Reshaping a Minibinder for a Marvinvirus DNA Binding Protein

A phenylalanine on a loop lies between a hydrophobic patch and a cluster of acidic residues on our target, a helix-turn-helix DNA binding protein from Marvinvirus. Every structure and effect described here is computed rather than measured.

The target sequence is: MGADQYPEFKKITEPVFADVEAIVMMARDRYYLPLKAVERRVAAHLMHRSGMCYQEIAEVMRVRKRSVERYLEHPVPPIYDIDENGQRVSVSIETLTNMSVEVDTIAV

The starting binder, 73 residues long, is: MSEREALEEIRDEVLEHIRDLTRNLAEHARIEAARGELSIVEAVKFRRDERHLMYYTNVLREVERRLRALEAA

Here is the predicted structure of the unmutated complex.
């Protein structure tokens, strides 16, 4: 592939993008939607941080409890999304956690 | 592989992404026009596809700029 000769374009052919909006919707709003593997792992970590037990997480995500156990055994990988300006951005678990709480700041 | 050929392969792959995204966005626009709204899941996917289309359009612009620079040399 031509991208191998041009490292700056390599990510075009390896789109390990994670949709932050979708992740937060599942983790904060407990709304089921189809997510890819990296997104499910991140969502599981966020839900666990919010106090959900493994079985409850599994029900929201429509996966087996064992799958949730595996997601939580591994650290959250580095993830990237594309912002409103079409720019690639890195997203930390800390940023995602803050996004999951921001709507509830009044209730605290 | 020559620099030109490598950039042309990248361009072709990016154009395929753009075609797919444009098709998906048009389908969602037709759904919204027919129903007056999108579901929450459809809206999330639509916004994602809009951002991704912007990204790949920016990449295409840069690849084409580099191809033009090779022609000028």
């Amino acid at each position: 592939m031509g991208a191998d000769q041009y490292p700056e374009f390599k990510k075009i052919t390896e789109p390990v993008f994670a949709d932050v909006e979708a992740i937060v919707m599942m983790a904060r709003d407990r709304y089921y939607l189809p997510l890819k593997a990296v997104e499910r792992r991140v969502a599981a970590h966020l839900m666990h941080r919010s106090g959900m037990c493994y079985q409850e997480i599994a029900e929201v995500m429509r996966v087996r409890k064992r799958s949730v156990e595996r997601y939580l055994e591994h650290p959250v990988p580095p993830i990237y999304d594309i912002d409103e300006n079409g720019q690639r951005v890195s997203v930390s678990i800390e940023t995602l956690t803050n996004m999951s709480v921001e709507v509830d700041t009044i209730a605290v | 592989m020559s620099e030109r050929e490598a950039l042309e392969e990248i361009r072709d792959e990016v154009l395929e992404h753009i075609r797919d995204l444009t098709r998906n966005l048009a389908e969602h626009a037709r759904i919204e026009a027919a129903r007056g709204e999108l579901s929450i899941v459809e809206a999330v996917k639509f916004r994602r596809d809009e951002r991704h289309l912007m990204y790949y359009t920016n990449v295409l612009r840069e690849v084409e700029r580099r191809l033009r620079a090779l022609e000028a040399a």

The binder's first helix lies against the target's N-terminal region, while its second reaches target Phe17, Asp19, Glu21 and the stretch around Ile82. Each trial mutates the template, meaning the best design so far, and mutations carry forward only when the variant becomes the new template.

Trial 1 combines L7F, I10P and R47K. Binder Leu7 grazes target Phe9, Ile10 rests against that ring, and Arg47 forms a salt bridge with target Glu21. Once these mutations are made, the predicted interaction is severely undermined. No reliable complex emerges. Proline probably disrupts the first helix, although its effect is not isolated.

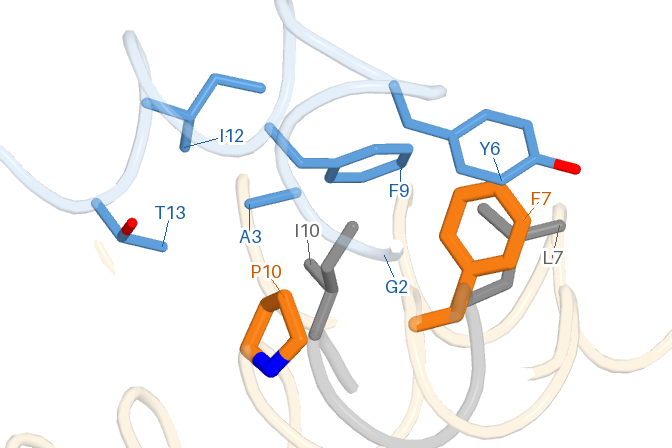
I10P and L7F near target Tyr6, Phe9 and Ile12, with old side chains gray, new ones orange and target residues blue. Only one of the repeated predictions is pictured each time, with dashes for its possible hydrogen bonds; the text goes by what most predictions agree on, which may be fewer bonds.

Trial 2 makes A43G, M54L and R66Q. Binder Ala43 has no steady partner, Met54 touches target Asn85 and Gly86, and Arg66 touches target Phe9. With these mutations included, the binder is expected to outbind the template, and it becomes the new template. The mutated positions keep their contacts, and binder Tyr55 gains target Gly86. The less flexible leucine may seat this region better, but any of the three could contribute.

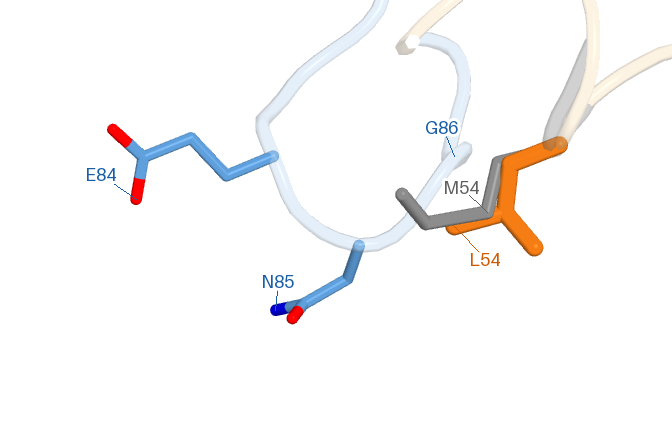
M54L beside target Glu84, Asn85 and Gly86.

Trial 3 pairs H52L with N58H. Binder His52 sits against target Phe17 and Ile82, while Asn58 brushes target Tyr6, Asn85 and Gly86. Once both are replaced, the binder is predicted to grip far more loosely than the template. It cannot be placed with confidence, perhaps because leucine does not reproduce the fit of histidine's flat, polar ring.

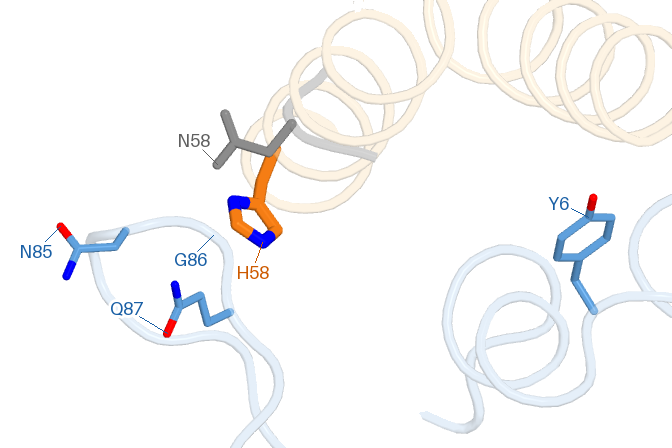
N58H near target Tyr6, Asn85 and Gly86.

Trial 4 introduces H52V, L54T and E62Y. Binder His52 meets target Phe17 and Ile82, Leu54 meets target Asn85 and Gly86, and Glu62 meets target Gly2, Tyr6 and Phe9. Together the mutations impair predicted binding. Val52 loses target Ile82, Thr54 loses target Asn85, and Tyr62 makes only glancing contacts. The shorter side chains at 52 and 54 seem unable to span their patches.

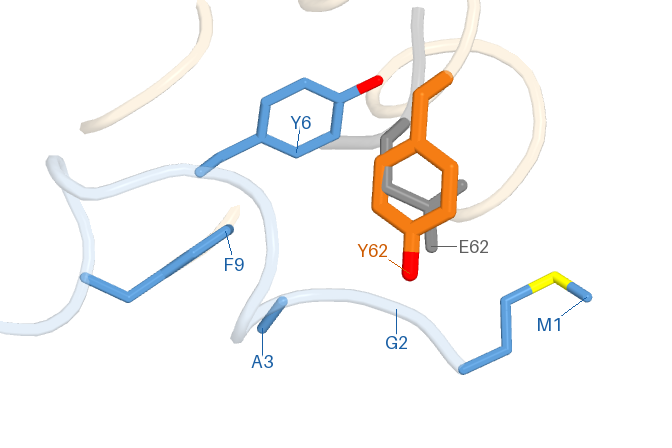
E62Y near target Gly2, Tyr6 and Phe9.

Trial 5 makes K45D, R48M and L54R. Binder Lys45 skims target Pro34, Arg48 lies against target Asp19, and Leu54 covers target Asn85 and Gly86. After these changes, the modelled interaction is greatly weakened, with no dependable pose. Removing positive charge at 45 and 48 plausibly suits this acidic surface poorly.

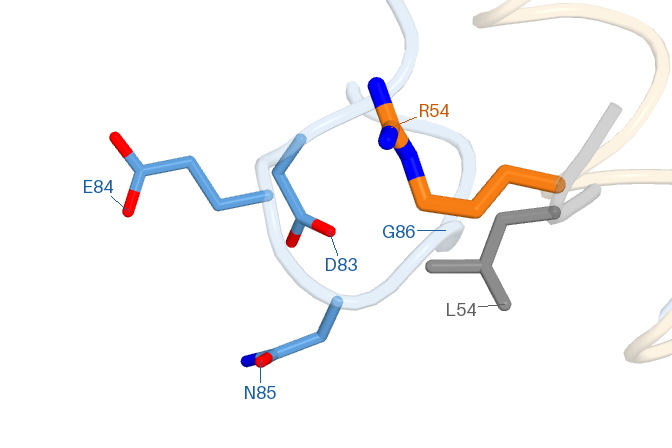
L54R beside target Asp83 through Gly86.

Trial 6 tests R51I, N58H and E62I. Binder Arg51 forms salt bridges with target Asp19 and Asp81 and a hydrogen bond to the backbone of target Ile82. Binder Asn58 and Glu62 lie near target Tyr6. With these mutations, the binder is predicted to underperform the template. It docks differently, with Ile51 on target Leu33 through Leu35, His58 on target Tyr31, and Ile62 on target Ile106 and Val108. Isoleucine cannot make arginine's polar bonds, which probably help fix the original orientation.

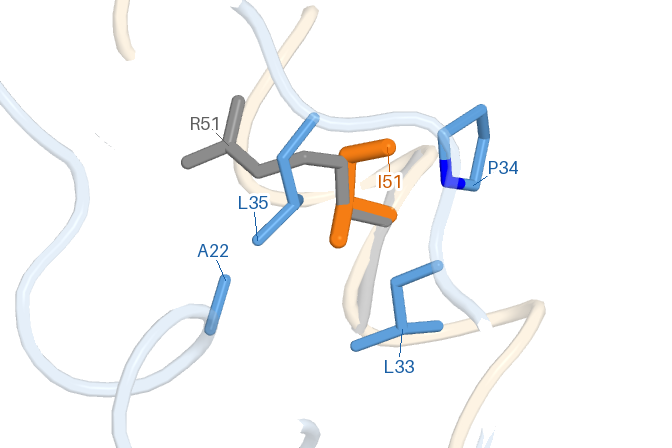
R51I near target Leu33, Pro34 and Leu35, with the old binder laid onto the new pose.

Trial 7 combines Y55F, Y56I and E62L. Binder Tyr55 hydrogen bonds to target Glu8 and touches several others, including Phe17 and Ile82. Binder Tyr56 grazes target Ile12 and Phe17, and Glu62 contacts the target's N-terminal region. The predicted grip is much looser than the template's, and no clear pose results. Losing the Tyr55 hydroxyl is one possible cause.

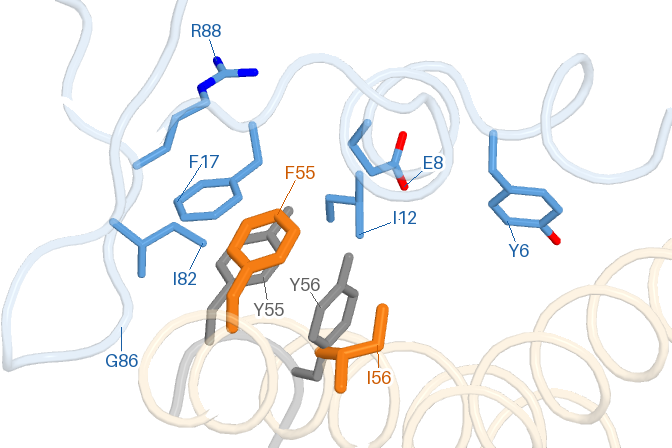
Y55F and Y56I among target Glu8, Ile12, Phe17 and Ile82.

Trial 8 makes R47K, R48K and L54I, at positions touching target Glu21, Asp19 and the Asn85 and Gly86 pair, respectively. Introduced together, they sharply impair predicted binding and leave the pose uncertain. Charge is conserved, so reach and shape may matter: lysine is shorter than arginine, and isoleucine branches nearer the backbone than leucine.

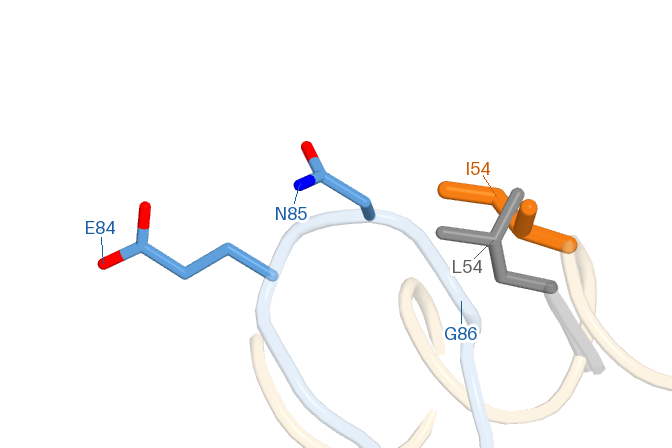
L54I beside target Glu84, Asn85 and Gly86.

Trial 9 pairs H52F with Y55R, replacing two binder rings that share target Phe17 and Ile82. Once this is done, the computed interaction is badly undermined. No convincing complex forms. Arginine may bring charge into a hydrophobic patch, and phenylalanine may be too bulky for the histidine's place.

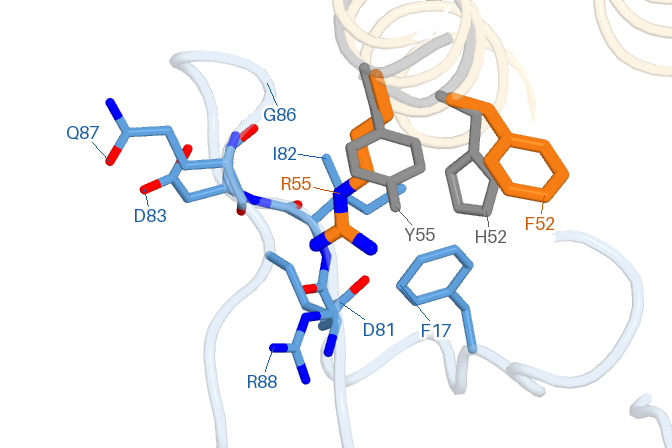
Y55R and H52F near target Phe17 and Ile82, with the variant laid onto the earlier design's pose.

Trial 10 introduces L7F, V41L and V44M. Binder Leu7 touches target Phe9, Val41 touches target Tyr31, and Val44 touches target Ala22 and Met25. This binder is expected to fall far short of the template. Phe7 keeps its partner, Leu41 moves to target Leu33, and Met44 adds target Glu21. The salt bridge to target Asp19 passes from binder Arg51 to Arg48, suggesting that the extra bulk disturbs how the helix sits.

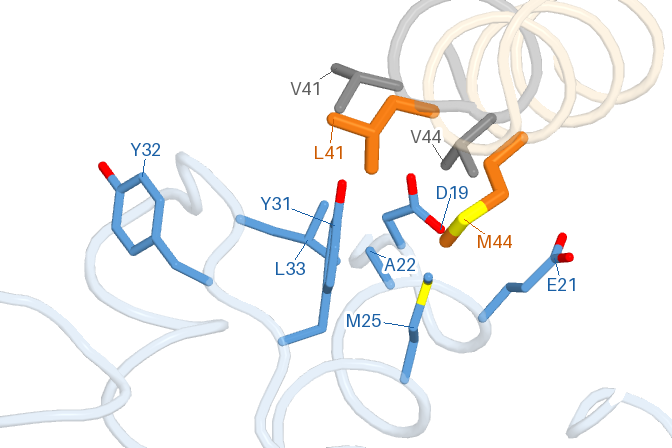
V44M and V41L near target Glu21, Ala22, Met25, Tyr31 and Leu33.

Trial 11 makes R47H and L54I. Binder Arg47 pairs with target Glu21, and Leu54 rests on target Asn85 and Gly86. With both changed, the binder is predicted to hold the target more loosely. His47 makes no lasting contact, and Ile54 retains only target Gly86. Histidine is probably too short and too weakly charged to sustain the salt bridge.

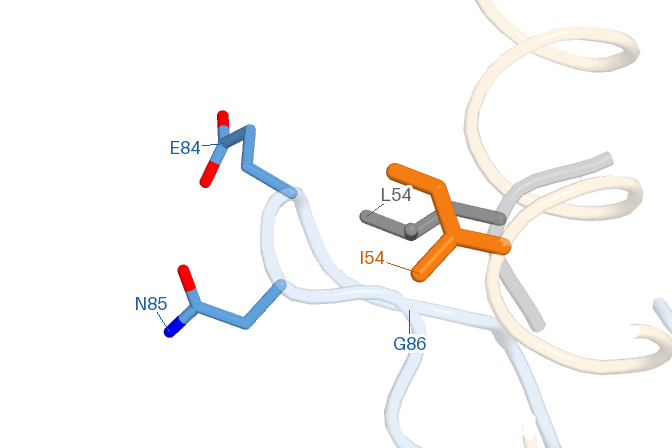
L54I with target Asn85 and Gly86.

Trial 12 tests H17F, E62W and V63T. Binder His17 brushes target Ile12, while Glu62 and Val63 both touch target Phe9. These mutations greatly impair modelled binding. None of the new residues keeps a steady contact, the pose shifts, and binder Arg51 loses its hydrogen bond to target Ile82. The large tryptophan may be hard to accommodate.

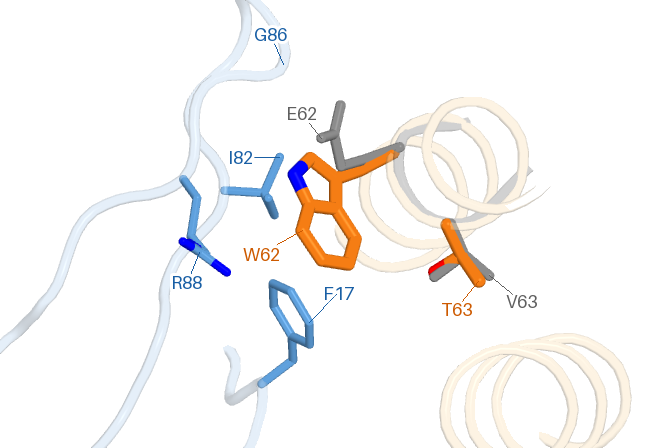
E62W and V63T with target Phe17, Ile82 and Arg88, the old binder laid onto the new pose.

Trial 13 combines E13D, R47K and Q66E, at positions contacting target Thr13, Glu21 and Phe9, respectively. Once they are made, the predicted interaction is much weaker. Asp13 no longer reaches its partner, and binder Ile40 loses target Met25, but Lys47 keeps the salt bridge and Glu66 stays on the ring. The contacts do not readily explain so large a drop.

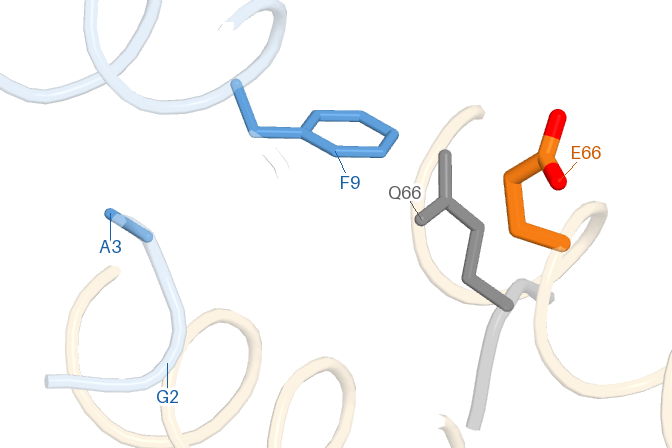
Q66E near target Gly2, Ala3 and Phe9.

Trial 14 pairs E9I with E13V. Binder Glu9 has no steady partner in the template, and Glu13 touches target Thr13. With this pair included, the binder is predicted to outbind the template and takes its place. The pose shifts, with Ile9 meeting target Ala3, Tyr6 and Phe9 and Val13 keeping target Thr13. Binder Ala6 and Ile10 gain target Phe9 and Ile12, respectively. Nonpolar side chains likely suit this hydrophobic patch better than glutamates do.

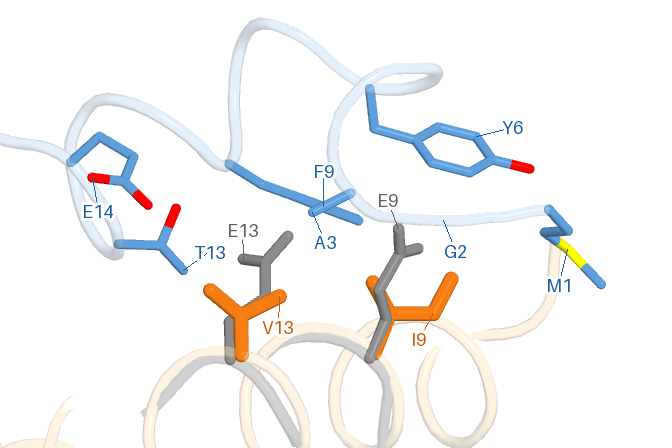
E9I and E13V near target Ala3, Tyr6, Phe9 and Thr13, with the old binder laid onto the new pose.

Trial 15 makes L25V, V41A and R61N. Of these binder residues, only Val41 steadily touches the target, at Leu33 and Pro34. The expected grip is far looser than the template's. Ala41 scarcely reaches those partners, and the pose shifts. Lost packing may be responsible, as may the lower helix propensity of valine and asparagine.

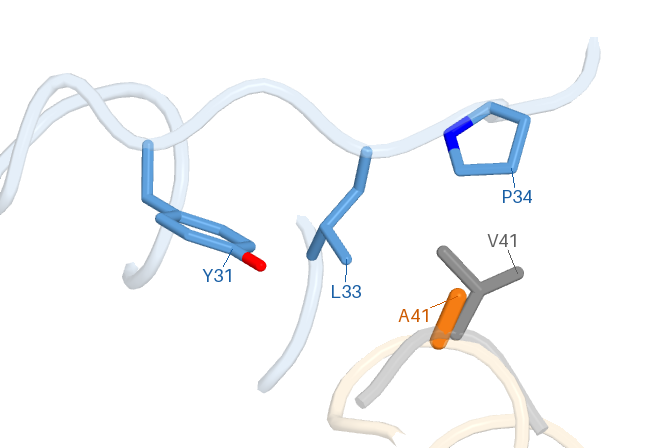
V41A near target Tyr31, Leu33 and Pro34.

Trial 16 introduces V13F, V44A and R48N. Binder Val13 touches target Thr13, Val44 sits against target Ala22 and Met25, and Arg48 now only grazes target Asp19. The mutations severely impair predicted binding, leaving no trustworthy pose. Alanine may leave a gap, and asparagine removes a charge near acidic residues.

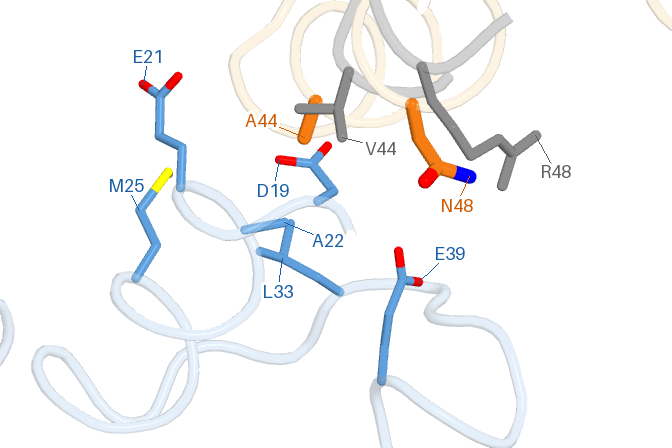
V44A and R48N near target Asp19, Ala22 and Met25.

Trial 17 combines E3L, V14A and R65A. Binder Glu3 and Arg65 have no steady partners, and Val14 skims target Thr13. Once these are made, the predicted interaction is strengthened, and all three are kept. Leu3 settles on target Tyr6, while neither alanine makes steady contact. Binder Arg51 also regains target Asp83 and Glu84. A longer hydrophobic face is a plausible reason, though the alanines may help by favoring helix.

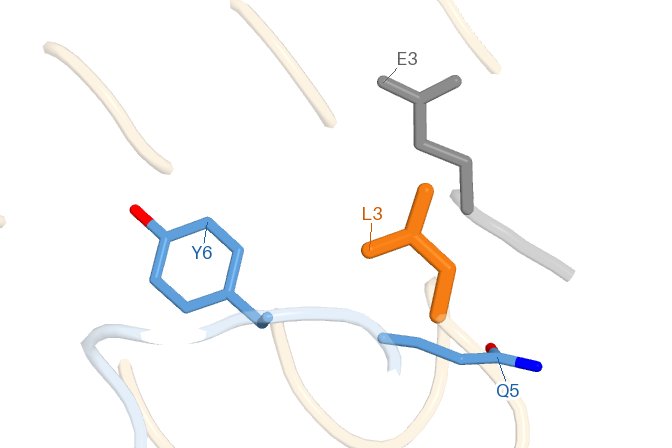
E3L beside target Gln5 and Tyr6.

The best design comes from trial 17 and carries E3L, E9I, E13V, V14A, A43G, M54L, R65A and R66Q. It has a confidently modelled interface and is predicted to bind far better than the start.

Its sequence is: MSLREALEIIRDVALEHIRDLTRNLAEHARIEAARGELSIVEGVKFRRDERHLLYYTNVLREVEAQLRALEAA

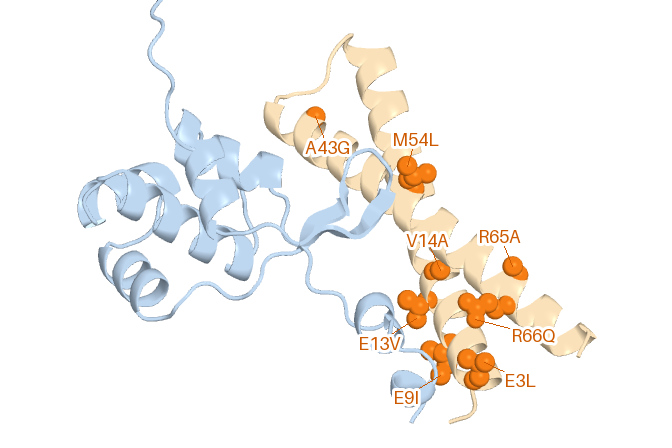
The final complex, with the target pale blue, the binder pale orange and side chains that differ from the start as orange spheres.

The predictions favor a binder with a nonpolar first helix face, where Leu3, Ile9, Ile10 and Val13 cover target Tyr6, Phe9, Ile12 and Thr13. On the second helix, they favor arginines at 47, 48 and 51 facing target Glu21, Asp19 and Asp81, with His52 and Tyr55 over target Phe17 and Ile82. Leucine at 54 suits target Asn85 and Gly86, and valines at 41 and 44 suit the surface around target Met25 and Tyr31.

Because every trial changes several residues, these individual preferences remain inferences. With that caution, the predictions argue against proline in the first helix, replacing the three arginines or the rings at 52 and 55, resizing the two valines, and placing a large aromatic side chain at 62.